# Tuning a minibinder against a Sphingomonas DUF306 protein

The target was a DUF306 domain-containing protein from an unclassified Sphingomonas, possibly just one domain of it: MPSSRHLLAFAALLAGDPALAAVPSGSLAKRAWILSEIDGRAVGTRPDEATHVIFGADHRVGGGTGCNSFAGDAIRWSSDRTGTRGRFRFNPTVGMPWTLVQCRPSPAERDGASFWQRMRRPASWRASATQLTSTFADGRIARLTPAPRP

The starting design was a 94-residue helical minibinder: SENKEKSKKASKELEKLIKKQFKKTGGKAIKDPKEIKKFAEEGIKILEKYDIKFTDEDQDAYNQLKEIAKNPGSPISQLAIFIAFERAKLDGAD

Structure prediction before any mutation:
């Protein structure tokens, strides 16, 4: 059923609430998160190469690498009682139905591909107003920041 | 109410604009600054057409579209369009 908030959802990802404390699940879902660091290395963030994570209000996870993206129900998120920590779950039966654009090789593209490959195993997340950390199954981490607003 | 009906009409037009743009780009966000500006201006016109009383979120979205139209080549404007299209895929691709 179409939402009365199609444009609002479109723009609300950019608006975000300026929270100083823990990010509630609803605020998390209205934000896009941009990969800024993986394995202790900074990730370049050209607009056309930005790896992004989107928390759907229906607990689906969307995202891509700037070159290609996926849609579907491959990854879901959950939250603990505080709303600041939770888990990612990959559904291997669904898989990640990626677009098939021929990508220009770049460090940012490789880092994004690495991020999403690791998300195919159980991972956890922790969020504040300014940072999201994904901890992968092997204990390595990625850091993401809210998308800047125009 | 009258405002709710106006908002509904604007939302449907914006959805059509986004869907049309998805067809043109094969689901990818617009990269060309001239096309970004045109898209943002079309969105602005739809919002202004219905004289809607904006919520704070509506006002913020409107202000962002204005800034994107003013600086369509800036890195922030380019990223905003990119993320908006990816969000639209998640929320409405079904």

All structures and binding outcomes here were computed, and none came from measurement.

In the starting model, the binder's fourth helix lay across target strand residues I34, H52, I54 and R60, reaching P47 and the loop around S69. Its third helix met a nonpolar stretch of target helix at F10, A11 and L14. Both helices touched the target's proline-rich tail, which ends at P150.

A script chose the substitutions, and each variant was compared with its parent, the best design up to that point.

## E35→D

Binder E35, in helix 2, had no lasting contact with the target. Shortening it to aspartate left predicted affinity about the same, and the parent was kept. D35 also stayed clear of the target, although the pose shifted and binder S11 and D58 reached target L7.

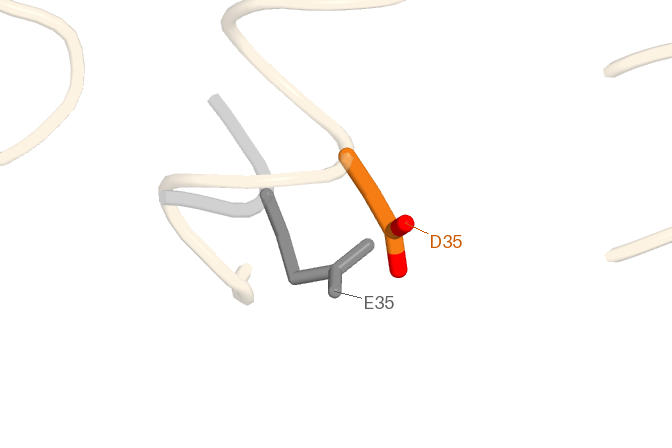
E35→D, with the old side chain gray and the new one orange; target residues, blue in other close-ups, are too distant to appear. Each close-up shows one of several predicted models, with close polar atoms joined by dashes; the discussion ignores those that don't recur across predictions.

## L79→A + E86→K

In binder helix 4, L79 nestled against target I34, P47 and P148, while E86 hydrogen-bonded to target H52 and S69. Predicted affinity fell sharply, and the variant could not be placed reliably. Lost nonpolar packing, the reversed charge or both could have been responsible.

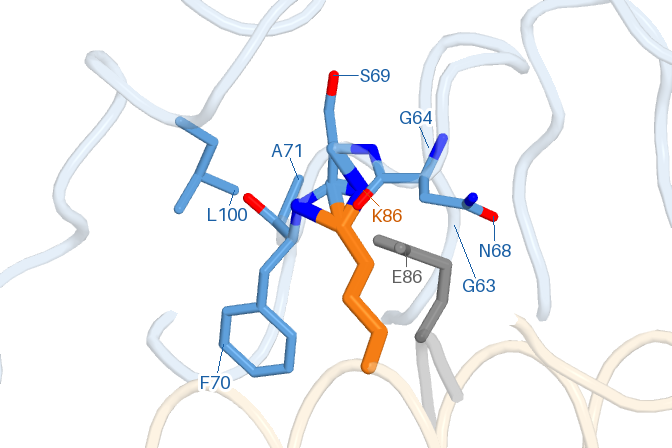
E86→K near target G63, S69 and F70.

## E15→D + P75→H + L79→I

Binder E15, in helix 1, grazed target H6. In helix 4, P75 rested on target P47, beside L79 and its nonpolar patch. The combination brought a large decrease in predicted affinity, with no dependable pose. Reshaping two neighbors of target P47 may have spoiled the fit there.

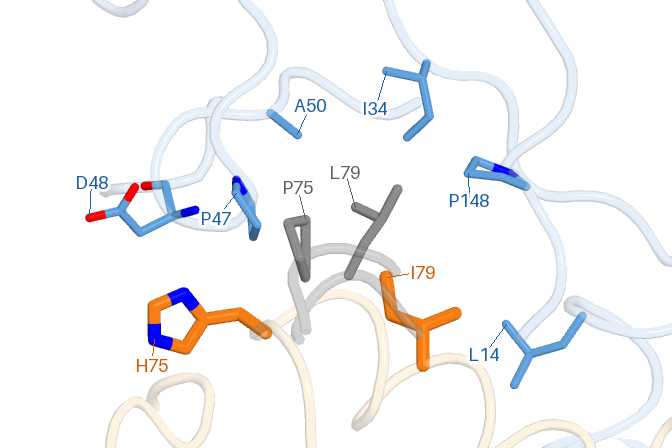
L79→I and P75→H, laid onto the parent's pose near target I34, P47 and P148.

## E67→P + A84→I + K89→Y

E67, in binder helix 3, touched target P150. In helix 4, A84 met target F10 and K89 hydrogen-bonded to target S69. Predicted affinity fell steeply, and the binder's position became uncertain. Proline tends to break helices, making it a plausible cause, though the other two substitutions also added bulk at the interface.

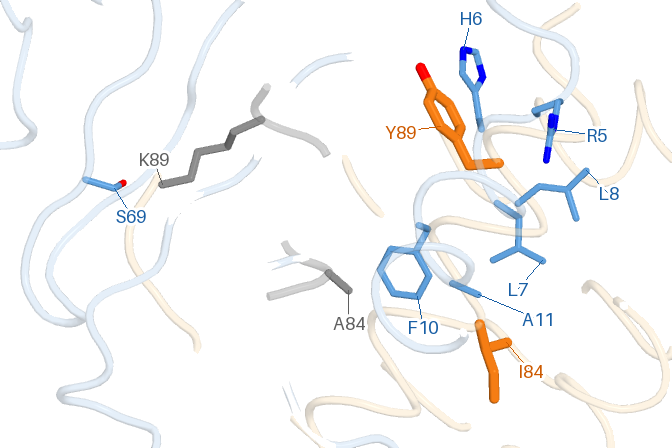
K89→Y and A84→I, laid onto the parent's pose, with target L7, F10 and S69.

## E15→M + I76→M + E86→M

Binder E15 brushed target H6, I76 in helix 4 lay against target P148 and P150, and E86 bonded to target H52 and S69. With methionine at all three positions, predicted affinity decreased.

In a shifted pose, M15 had no stable partner, M76 traded target P150 for P47, and M86 touched target G63 and S69 without hydrogen bonds. Loosening the hold on the tail, or giving up polar bonds without replacement, may have outweighed new contacts with target L14 and A71.

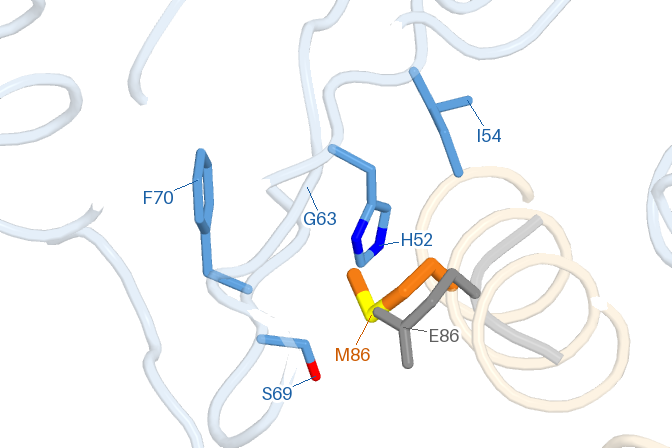
E86→M beside target H52, G63 and S69.

## D60→A + A61→P + L79→I

D60 and A61, in binder helix 3, touched target A15 and A11 respectively, while L79 sat among target I34, P47 and P148. Predicted affinity fell far below the parent's, leaving no trustworthy pose. Proline may have distorted helix 3, and isoleucine, which branches closer to the backbone than leucine, may have fitted poorly.

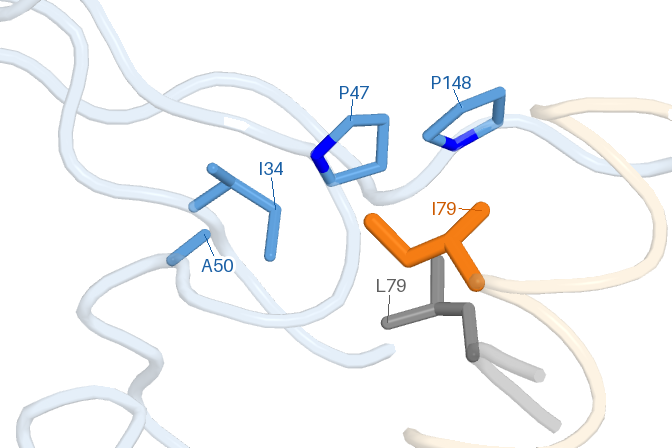
L79→I among target I34, P47, A50 and P148.

## L65→M + L79→I + A84→L

Binder L65 in helix 3 and A84 in helix 4 both contacted target F10, and L79 occupied the patch by target I34. There was a large fall in predicted affinity, and no convincing placement emerged. Leucine may have crowded position 84. L79→I was another suspect, shared with two earlier steep falls, but it was never tested alone.

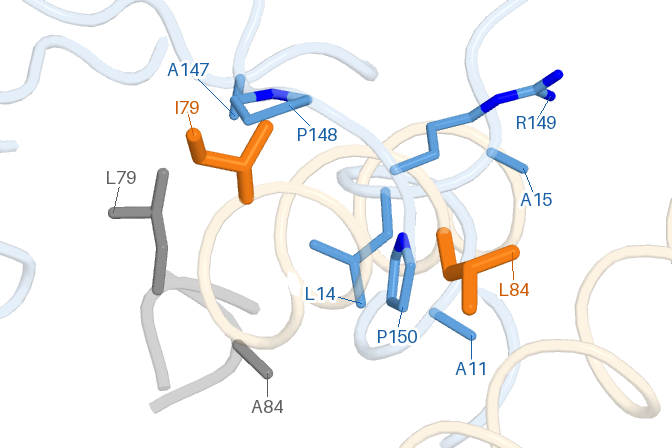
L79→I and A84→L, laid onto the parent's pose near target L14, P148 and P150.

## I76→L + Q78→K + K89→M

Along binder helix 4, I76 touched target P148 and P150, Q78 had no regular partner, and K89 hydrogen-bonded to target S69. Predicted affinity rose, and this variant replaced the starting design as parent.

The pose shifted. L76 kept its predecessor's contacts and added target P47 and R149, while M89 lay against target S69 and A71. K78 met the target's acidic D48, though it also approached the positive R46. Elsewhere, binder K28 reached target T99. Broader nonpolar contact toward both ends of the helix probably helped, but no single substitution could be credited.

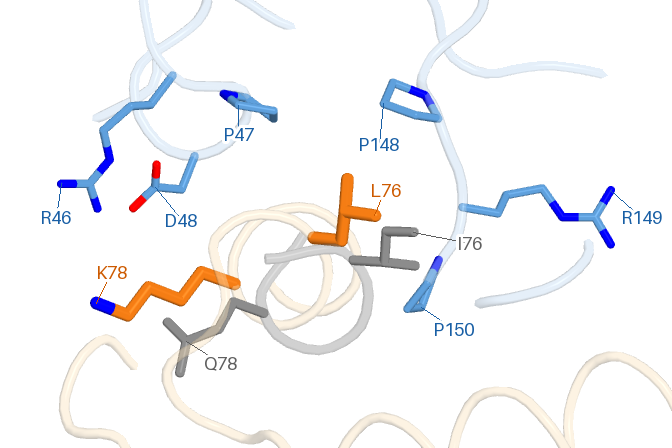
I76→L and Q78→K with target R46, P47, D48 and P148 to P150.

## K12→Y + E86→Y + R87→W

K12, in binder helix 1, skimmed target L7. In helix 4, E86 contacted target H52, G63 and S69, and R87 lay against target L13, G16 and I54. Predicted affinity decreased greatly, with no reliable pose. Adjacent aromatic rings may have been too bulky to fit against the target's strands.

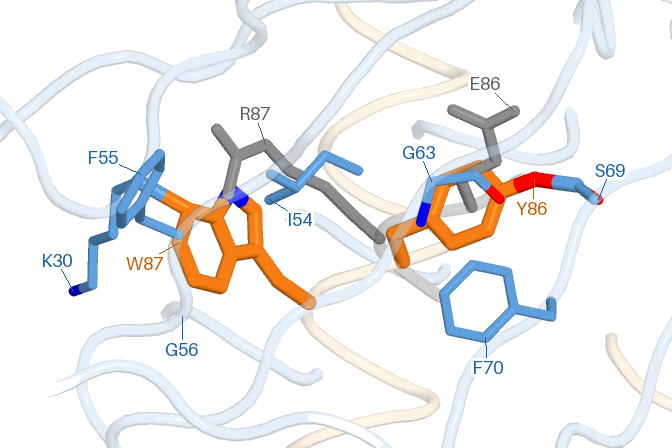
R87→W and E86→Y near target I54, F55, G63 and S69.

## P75→K

Binder P75 rested against target P47 and D48 near the start of helix 4. This substitution alone made predicted affinity fall sharply and left the pose unresolved. Although lysine might seem a good match for D48, proline's compact, rigid ring apparently mattered more, consistent with the earlier variant carrying histidine here.

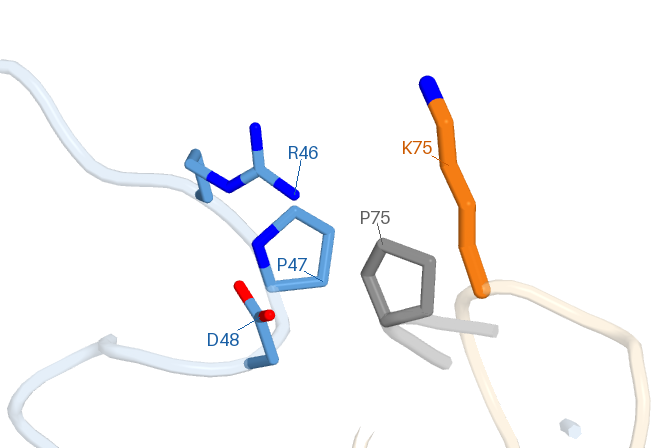
P75→K beside target R46, P47 and D48.

## E57→P + I83→R + M89→D

E57, in binder helix 3, made glancing contact with target A21. In helix 4, I83 touched target A32, and M89 touched target S69 and A71. Predicted affinity fell a long way, and the model gave no credible pose. Burying charges where nonpolar side chains had been was probably costly, and proline may have added strain.

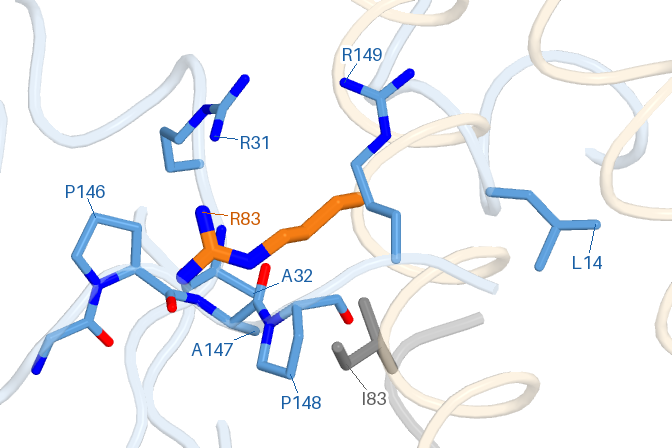
I83→R, laid onto the parent's pose near target L14, R31, A32 and P148.

## G26→A

G26, in a binder loop, only brushed target T99. Adding a methyl group increased predicted affinity, and the substitution was carried forward. A26 had no persistent target contact, so the contacts did not explain the gain. Alanine might have steadied the loop by restricting its backbone.

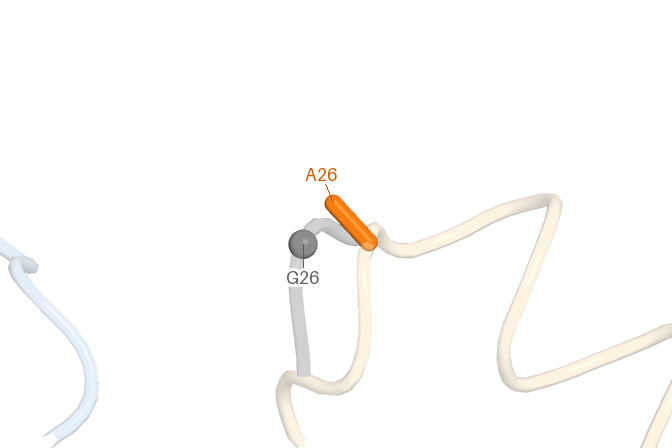
G26→A, with no target residue near enough to be drawn.

## E67→A + D91→N

Binder E67 in helix 3 touched target P150, and D91 in helix 4 touched target H6. Predicted affinity held roughly steady, so the parent stayed. A67 still reached P150, and N91 made a backbone hydrogen bond with target R5. Neither negative charge appeared essential.

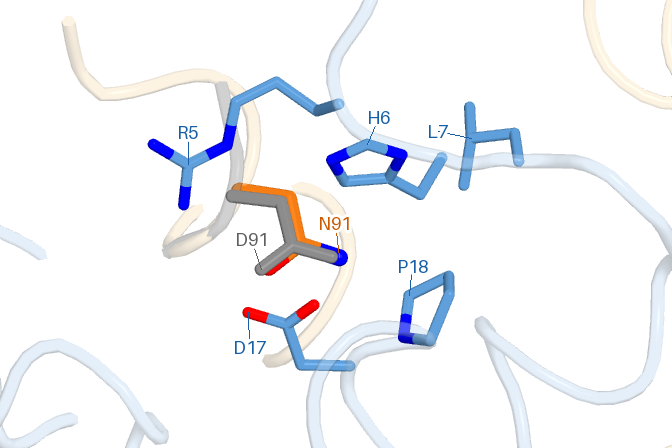
D91→N near target R5, H6 and L7.

## I18→Y + A40→M

I18, in binder helix 1, leaned on target F10 and L13, whereas A40 in helix 2 had no consistent target contact. Predicted affinity decreased steeply.

Y18 met target L14 instead, and M40 remained off the interface. As the pose moved, binder L79 picked up target I34, but K28 lost target T99 and V101, and Q64 lost target P150. The larger side chains may have displaced the binder, directly or by disturbing its own packing.

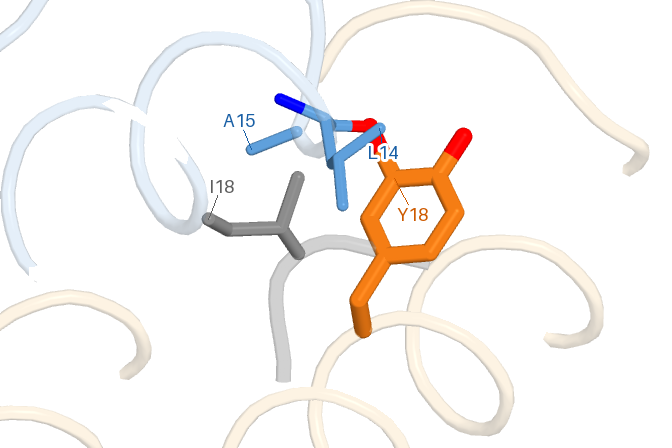
I18→Y near target L14 and A15, with the parent laid onto the new pose.

## K28→H + D60→T

Binder loop residue K28 lay along target T99 and V101, and D60 in helix 3 now formed a salt bridge with target R149. Predicted affinity fell for this pair.

H28 kept the same partners, while T60 touched target A15 in place of R149. Losing the salt bridge was the likeliest cost, and new contacts from binder E15 and L79 apparently did not make up for it.

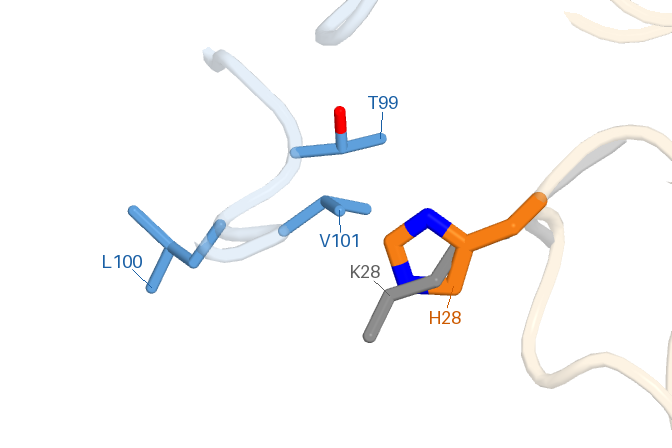
K28→H beside target T99, L100 and V101.

## F82→K + E86→A

In binder helix 4, F82 covered target H52 and G66, while E86 hydrogen-bonded to target H52 and S69 and touched G63. Predicted affinity increased, making this variant the new parent.

K82 donated hydrogen bonds to the backbone of target D48 and G66, and A86 sat against target G63. Binder L79 and I83 regained target I34 and H52 respectively, S11 bonded to the backbone of target L7, and K78 was no longer close to target R46. Lysine's reach to backbone oxygens may have replaced the glutamate's polar anchoring while alanine let the helix settle, though the two effects were not separated.

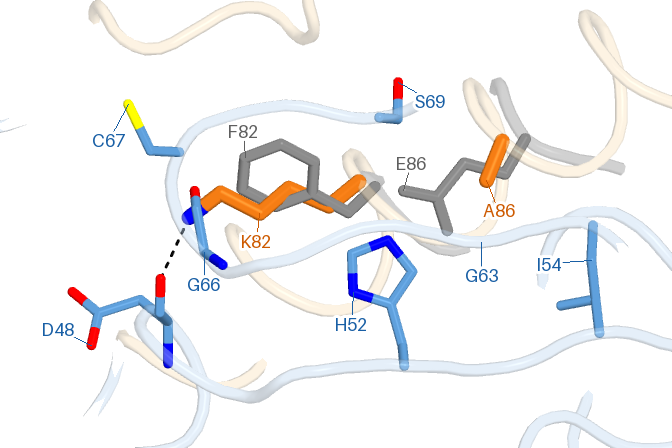
E86→A and F82→K with target D48, H52, G63, G66 and S69.

## K4→E

K4, in binder helix 1, had no sustained contact with the target. Reversing its charge left predicted affinity essentially unchanged, and the parent was retained. E4 also stayed off the interface, and binder L65 lost its contact with target L14 at no evident cost.

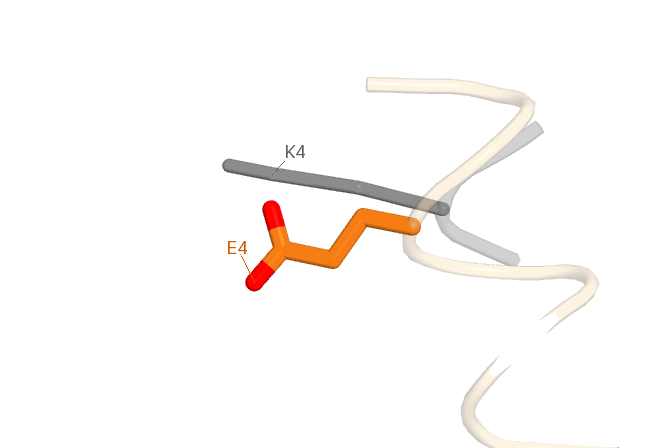
K4→E, with no target residue close enough to show.

## The final design and what the target favors

The best design carried G26→A + I76→L + Q78→K + F82→K + E86→A + K89→M, and its predicted affinity was far above that of the start.

Its sequence was: SENKEKSKKASKELEKLIKKQFKKTAGKAIKDPKEIKKFAEEGIKILEKYDIKFTDEDQDAYNQLKEIAKNPGSPLSKLAIKIAFARAMLDGAD

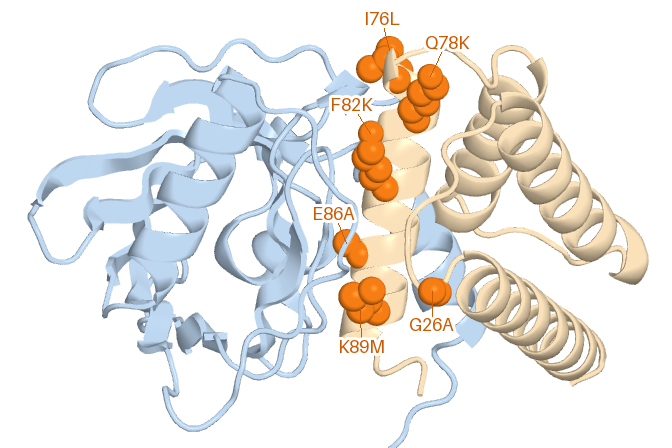
The final complex, with the target pale blue, the binder pale orange and side chains that differ from the start as orange spheres.

The predictions favored an interface carried by binder helix 4. At one end, P75, L76 and L79 supplied nonpolar side chains for target P47, I34 and the tail. Farther along, I83, M89 and L90 covered the target's strands and neighboring loops. Lysine at 82, bonding to target backbone, worked well together with a small alanine at 86.

Around that core, binder I18, L65, I68 and A84 met the target's nonpolar F10, L13 and L14. An acidic side chain at 60 paired with target R149, and alanine was preferred to glycine at loop position 26.

The predictions disfavored replacing P75. They also went against variants with proline in helix 3, alanine or isoleucine at 79, extra bulk at 18 or 84, aromatics at 86 and 87, or arginine at 83 with aspartate at 89. Those warnings are less certain, because each came from substitutions made in combination.